# Exploring a minibinder for a bacterial HTH hxlR-type domain-containing protein

The target is a bacterial HTH hxlR-type domain-containing protein.

Target sequence: MRTKEELPACPVATTVSLIGSKWKLLILRNLRIRSWRFNELKQDLDGISQKVLTDSLRSLEKDGIITRTVYPEIPPRVEYALSPIGKSMEPIILAMETWGKKYQALLSEEK

Starting binder: GREELRKRIQKLKAKINEMLQSGKPSIKDAEALIEDLLEYSDDPDAQKVIKSLYNEAKEFFEDSPPDDPEAFLDLVEVIYDALKKLKEVL

Predicted complex (target, then binder):
Amino acid sequence: MRTKEELPACPVATTVSLIGSKWKLLILRNLRIRSWRFNELKQDLDGISQKVLTDSLRSLEKDGIITRTVYPEIPPRVEYALSPIGKSMEPIILAMETWGKKYQALLSEEK
Amino acid sequence: GREELRKRIQKLKAKINEMLQSGKPSIKDAEALIEDLLEYSDDPDAQKVIKSLYNEAKEFFEDSPPDDPEAFLDLVEVIYDALKKLKEVL
Repeated sequence: MRTKEELPACPVATTVSLIGSKWKLLILRNLRIRSWRFNELKQDLDGISQKVLTDSLRSLEKDGIITRTVYPEIPPRVEYALSPIGKSMEPIILAMETWGKKYQALLSEEK
Repeated sequence: GREELRKRIQKLKAKINEMLQSGKPSIKDAEALIEDLLEYSDDPDAQKVIKSLYNEAKEFFEDSPPDDPEAFLDLVEVIYDALKKLKEVL
């Protein structure tokens, strides 16, 4: 987790510094619904590279937004899920979705 | 053929299990065994699955420290998902 001194003074900039990338936002969109395995995320997030997915997940985990759990099966099962802090960001993801739907509707011929 | 490919798949699973039990991951060794599968795949459907797996494993090898335990577990998942698909075409 970051210290208070490491955060931008602006609250909007603080949020952007934590989740402000295409891939981090899309990861959070998926994790809002359920826990996901690495390969499930990689396949669903069309075009993401292994490096970008790994870096994004490690960044979100380091900032306390997601959790990584290893279940001792054969082979081991690794799952990613929202932390309580990550769950509190759900209104942000839903607002983006709502606005995005309105914008898509503006560009269609049927309103 | 198919029997030789099945032998190589079992060799890959055995090596992965050995690395998991010993706690000594090797992304390089896993990549090399996946490359072997490609050499023994004559079936076009099997070849497609193995080629995709090889390219994914190559990403792990190029982008991760060779003994990174977290990256290795992610790679193991990718391998087993691909082997599941491969079993469906064999």

All structures and binding outcomes here are computed predictions, and none has been measured.

## Glutamine in place of Glu70

What does glutamine in place of Glu70, on the binder's fourth helix, do?

Prediction: The modelled interaction is about the same, so the starting design remains the baseline. Salt bridges to target Arg58 and Arg68 give way to a hydrogen bond with Arg58, while packing against Arg68 persists. The charge appears dispensable.

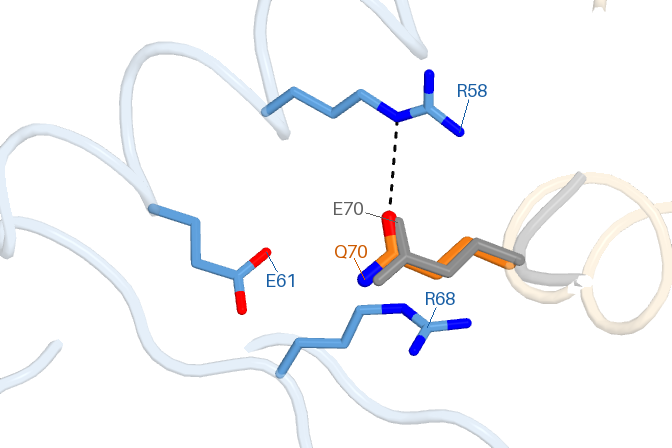
Glutamine (orange) in place of Glu70 (gray), with target Arg58, Glu61 and Arg68 (blue). These views use one predicted model apiece and draw its polar contacts as dashes; the text counts only contacts that most of the models share.

## Aspartate in place of Glu77

What if the same helix carries a shorter acid, aspartate in place of Glu77?

Prediction: This replacement is expected to enhance affinity greatly, and it enters the baseline. Aspartate keeps the salt bridge and packing with target Arg37 and the hydrogen bond to Asn39's backbone. It gives up packing with Asn39 and a bond to Phe38's backbone, while binder Val78 gains contact with Phe38. The shorter side chain may let the helix settle closer.

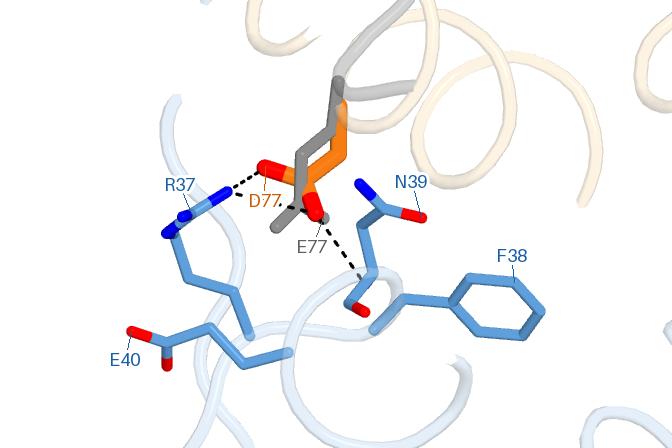
Aspartate in place of Glu77, with target Arg37, Phe38 and Asn39.

## Asparagine in place of Ser64

How does asparagine in place of Ser64, in a binder loop, fare?

Prediction: The modelled interaction gets stronger, making this candidate the baseline. Serine only grazes target Gln50, whereas the longer asparagine hydrogen-bonds to it. That may explain the gain in this setting, although binder Glu59 stops resting against Gln50.

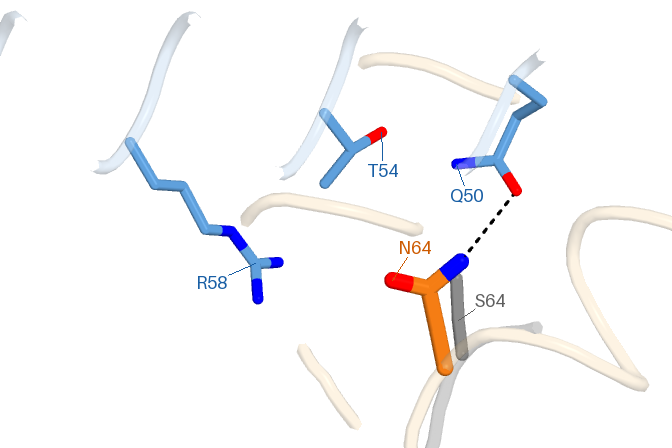
Asparagine in place of Ser64, with target Gln50, Thr54 and Arg58.

## Tryptophan in place of Phe60

What comes of tryptophan in place of Phe60, on the binder's third helix?

Prediction: Affinity is expected to fall sharply, so phenylalanine stays. Both rings lie against target Phe38 and Gln50, so the contacts do not explain the loss. Tryptophan may simply fit the space poorly.

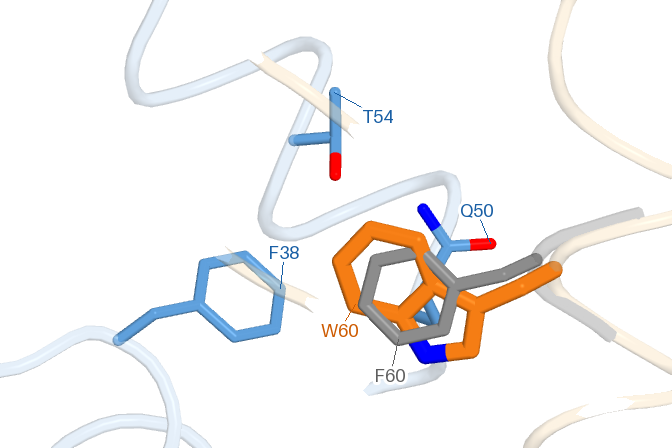
Tryptophan in place of Phe60, with target Phe38, Gln50 and Thr54.

## Asparagine in place of Asp74

Does asparagine in place of Asp74, on the binder's fourth helix, matter?

Prediction: It strengthens the modelled interaction and joins the baseline. Both residues touch target Phe38 and hydrogen-bond to target Tyr80, but a neutral amide may be easier to bury beside these rings. Elsewhere, binder Asp63 gains a hydrogen bond to target Gln50, and binder Leu73 loses contact with target Val70. Binder Glu70 gains packing with target Arg58 and trades a backbone hydrogen bond with Arg68 for a salt bridge.

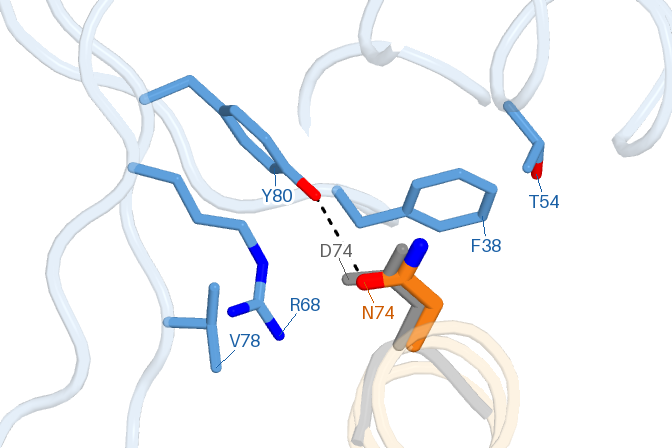
Asparagine in place of Asp74, with target Phe38, Arg68 and Tyr80.

## Tyrosine in place of Asn74

And what about tyrosine in place of Asn74, at that same position?

Prediction: The modelled interaction gets much weaker, and asparagine is kept. Tyrosine retains asparagine's contacts and adds packing against target Thr54 and Tyr80, but binder Val78 loses target Phe38. The bulky ring may wedge the surfaces apart.

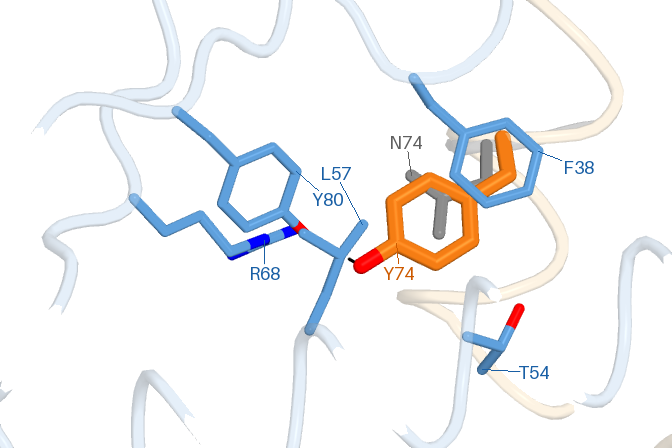
Tyrosine in place of Asn74, with target Phe38, Thr54 and Tyr80.

## Tryptophan in place of Glu70

How does the binder respond to tryptophan in place of Glu70?

Prediction: Expected affinity hardly moves, leaving the baseline as it is. Tryptophan forfeits the salt bridges to target Arg58 and Arg68 but lies against both, reaches Thr54 and Leu57, and swaps a like-charge approach to Glu61 for a hydrogen bond. Gains and losses plausibly cancel.

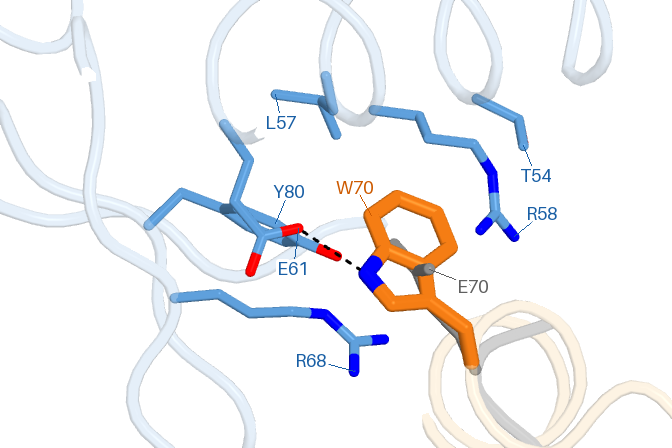
Tryptophan in place of Glu70, with target Thr54, Leu57, Arg58, Glu61 and Arg68.

## Tyrosine in place of Val76

What follows from tyrosine in place of Val76, on the binder's fourth helix?

Prediction: It is expected to reduce affinity greatly, so valine remains. Either residue meets target Pro75, but with the replacement, binder Tyr80 loses its own contact there. The new ring may displace its neighbour one helical turn away.

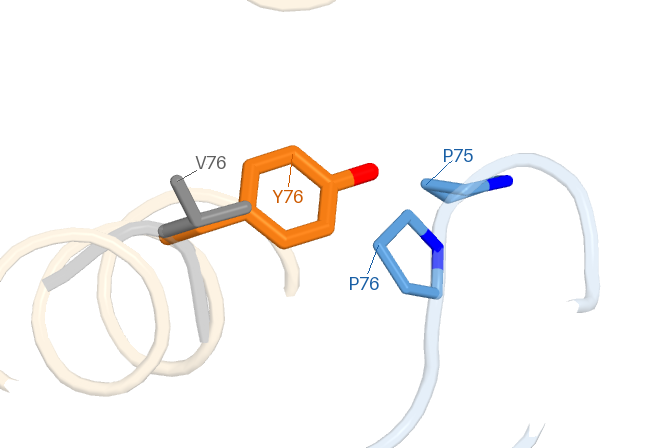
Tyrosine in place of Val76, with target Pro75 and Pro76.

## Aspartate in place of Leu73

What happens with aspartate in place of Leu73, on the same helix?

Prediction: The modelled interaction weakens, and the candidate is set aside. Aspartate forms a salt bridge with target Arg68 but abandons leucine's contacts with target Pro76 and Val78. Covering this nonpolar patch seems worth more than the charge pair.

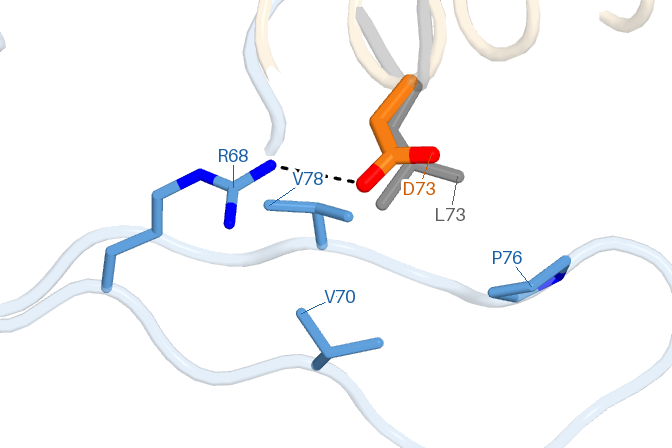
Aspartate in place of Leu73, with target Arg68, Pro76 and Val78.

## Methionine in place of Leu73

How does methionine in place of Leu73 compare with the baseline?

Prediction: Modelled binding holds steady, and leucine stays. Methionine covers target Pro76 and Val78 too, supporting the idea that this site prefers a nonpolar side chain. Binder Glu70 loses its salt bridge to target Arg68 without apparent cost.

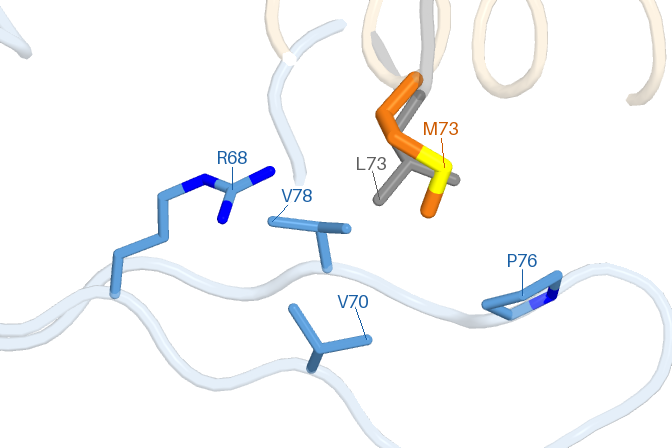
Methionine in place of Leu73, with target Arg68, Pro76 and Val78.

## Histidine in place of Asn17

What is the effect of histidine in place of Asn17, on the binder's first helix?

Prediction: No real shift in affinity is expected, and the baseline stands. Both residues merely brush target Ile74, probably too lightly for their chemistry to count.

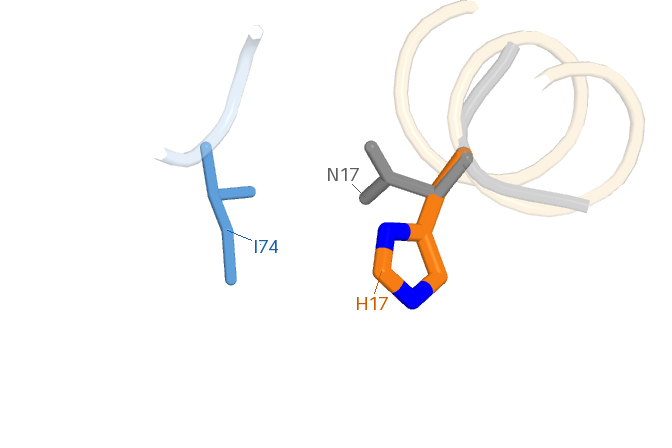
Histidine in place of Asn17, with target Ile74.

## Aspartate in place of Glu56

Does aspartate in place of Glu56, on the binder's third helix, change things?

Prediction: The modelled interaction stays level, so glutamate is retained. Either acid reaches target Lys42 for a salt bridge, suggesting that length matters little here. Binder Glu59 also regains its packing with target Gln50.

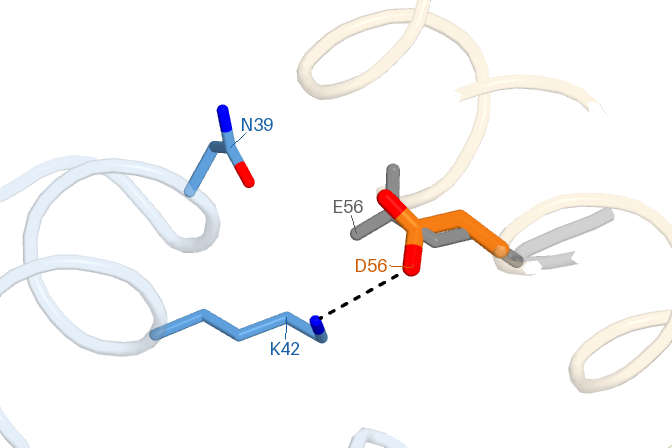
Aspartate in place of Glu56, with target Asn39 and Lys42.

## Threonine in place of Lys85

What does threonine in place of Lys85, late in the binder's fourth helix, bring?

Prediction: Expected affinity is much as before, and the replacement is not kept. Lysine only skims target Gln43 and threonine makes no lasting contact, so there seems little to lose.

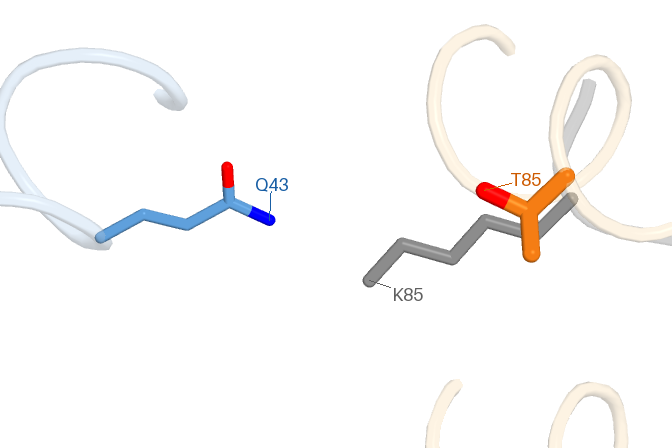
Threonine in place of Lys85, with target Gln43.

## Serine in place of Asn64

What if the binder loop returns to serine in place of Asn64?

Prediction: The modelled interaction is essentially unchanged, and asparagine stays. In this baseline Asn64 no longer hydrogen-bonds to target Gln50, only grazing it, Thr54 and Arg58. Serine also grazes Gln50, while binder Asp63 loses its bond there. Asparagine's earlier advantage may depend on the surrounding sequence.

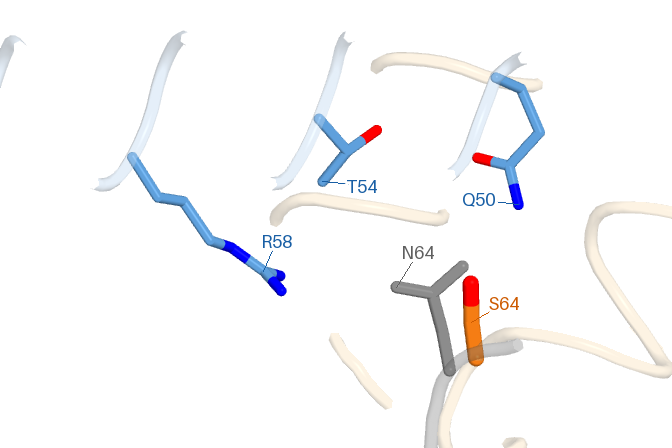
Serine in place of Asn64, with target Gln50, Thr54 and Arg58.

## Proline in place of Asp81

How does the binder's fourth helix take proline in place of Asp81?

Prediction: The replacement is expected to reduce affinity and is dropped. Aspartate forms a salt bridge with target Arg37 and both touches and hydrogen-bonds to Asn39, whereas proline scarcely reaches Asn39 and may distort the helix. A new bond from binder Asp77 to target Phe38's backbone apparently cannot compensate.

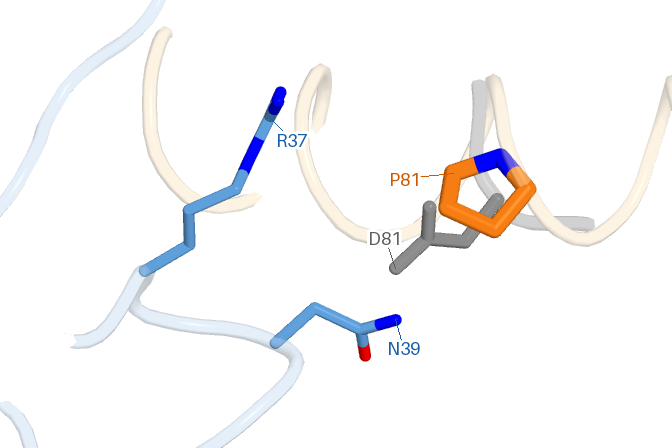
Proline in place of Asp81, with target Arg37 and Asn39.

## Glycine in place of Glu59

What results from glycine in place of Glu59, on the binder's third helix?

Prediction: Computed binding is about equal, so the baseline is retained. Glu59 forms a salt bridge with target Lys42 in the starting design, but by now it only brushes Gln50, as glycine does. Its side chain seems to contribute little.

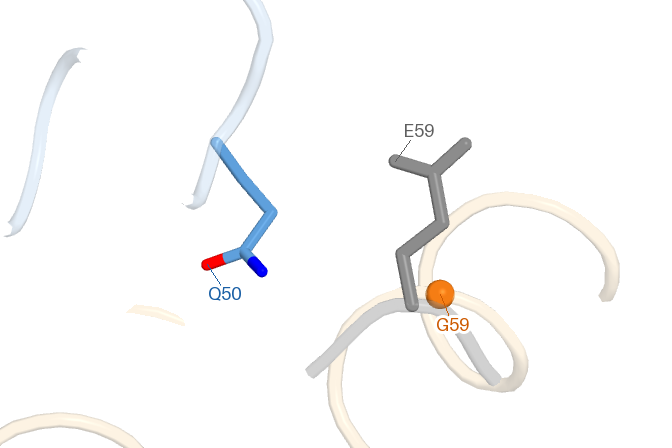
Glycine in place of Glu59, with target Gln50.

## What this target wants from a binder

The best design carries aspartate in place of Glu77 and asparagine in place of both Ser64 and Asp74. Its interface is confidently predicted, and its modelled interaction is much stronger than the starting design's.

Final binder: GREELRKRIQKLKAKINEMLQSGKPSIKDAEALIEDLLEYSDDPDAQKVIKSLYNEAKEFFEDNPPDDPEAFLNLVDVIYDALKKLKEVL

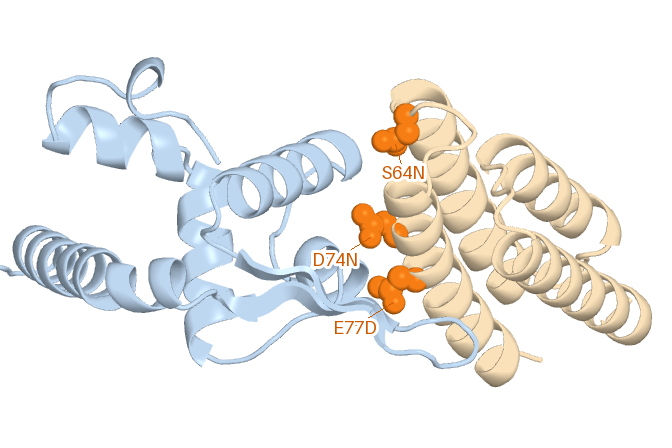
The final complex, with the target pale blue, the binder pale orange and side chains that differ from the start as orange spheres.

The predictions favor an interface carried mainly by the binder's fourth helix. They prefer aspartates at 77 and 81 facing target Arg37 and Asn39, and a compact, neutral asparagine at 74 beside target Phe38 and Tyr80. For packing, they favor leucine or methionine at 73 over target Pro76 and Val78, binder Val76 and Tyr80 against target Pro75, and the third helix's Phe60 against target Phe38.

Binder positions 17, 56, 59, 70 and 85 tolerate the replacements tried, and asparagine at 64 helps only in some settings. The predictions argue against larger aromatic side chains at 60, 74 and 76, an acid at 73, and proline at 81.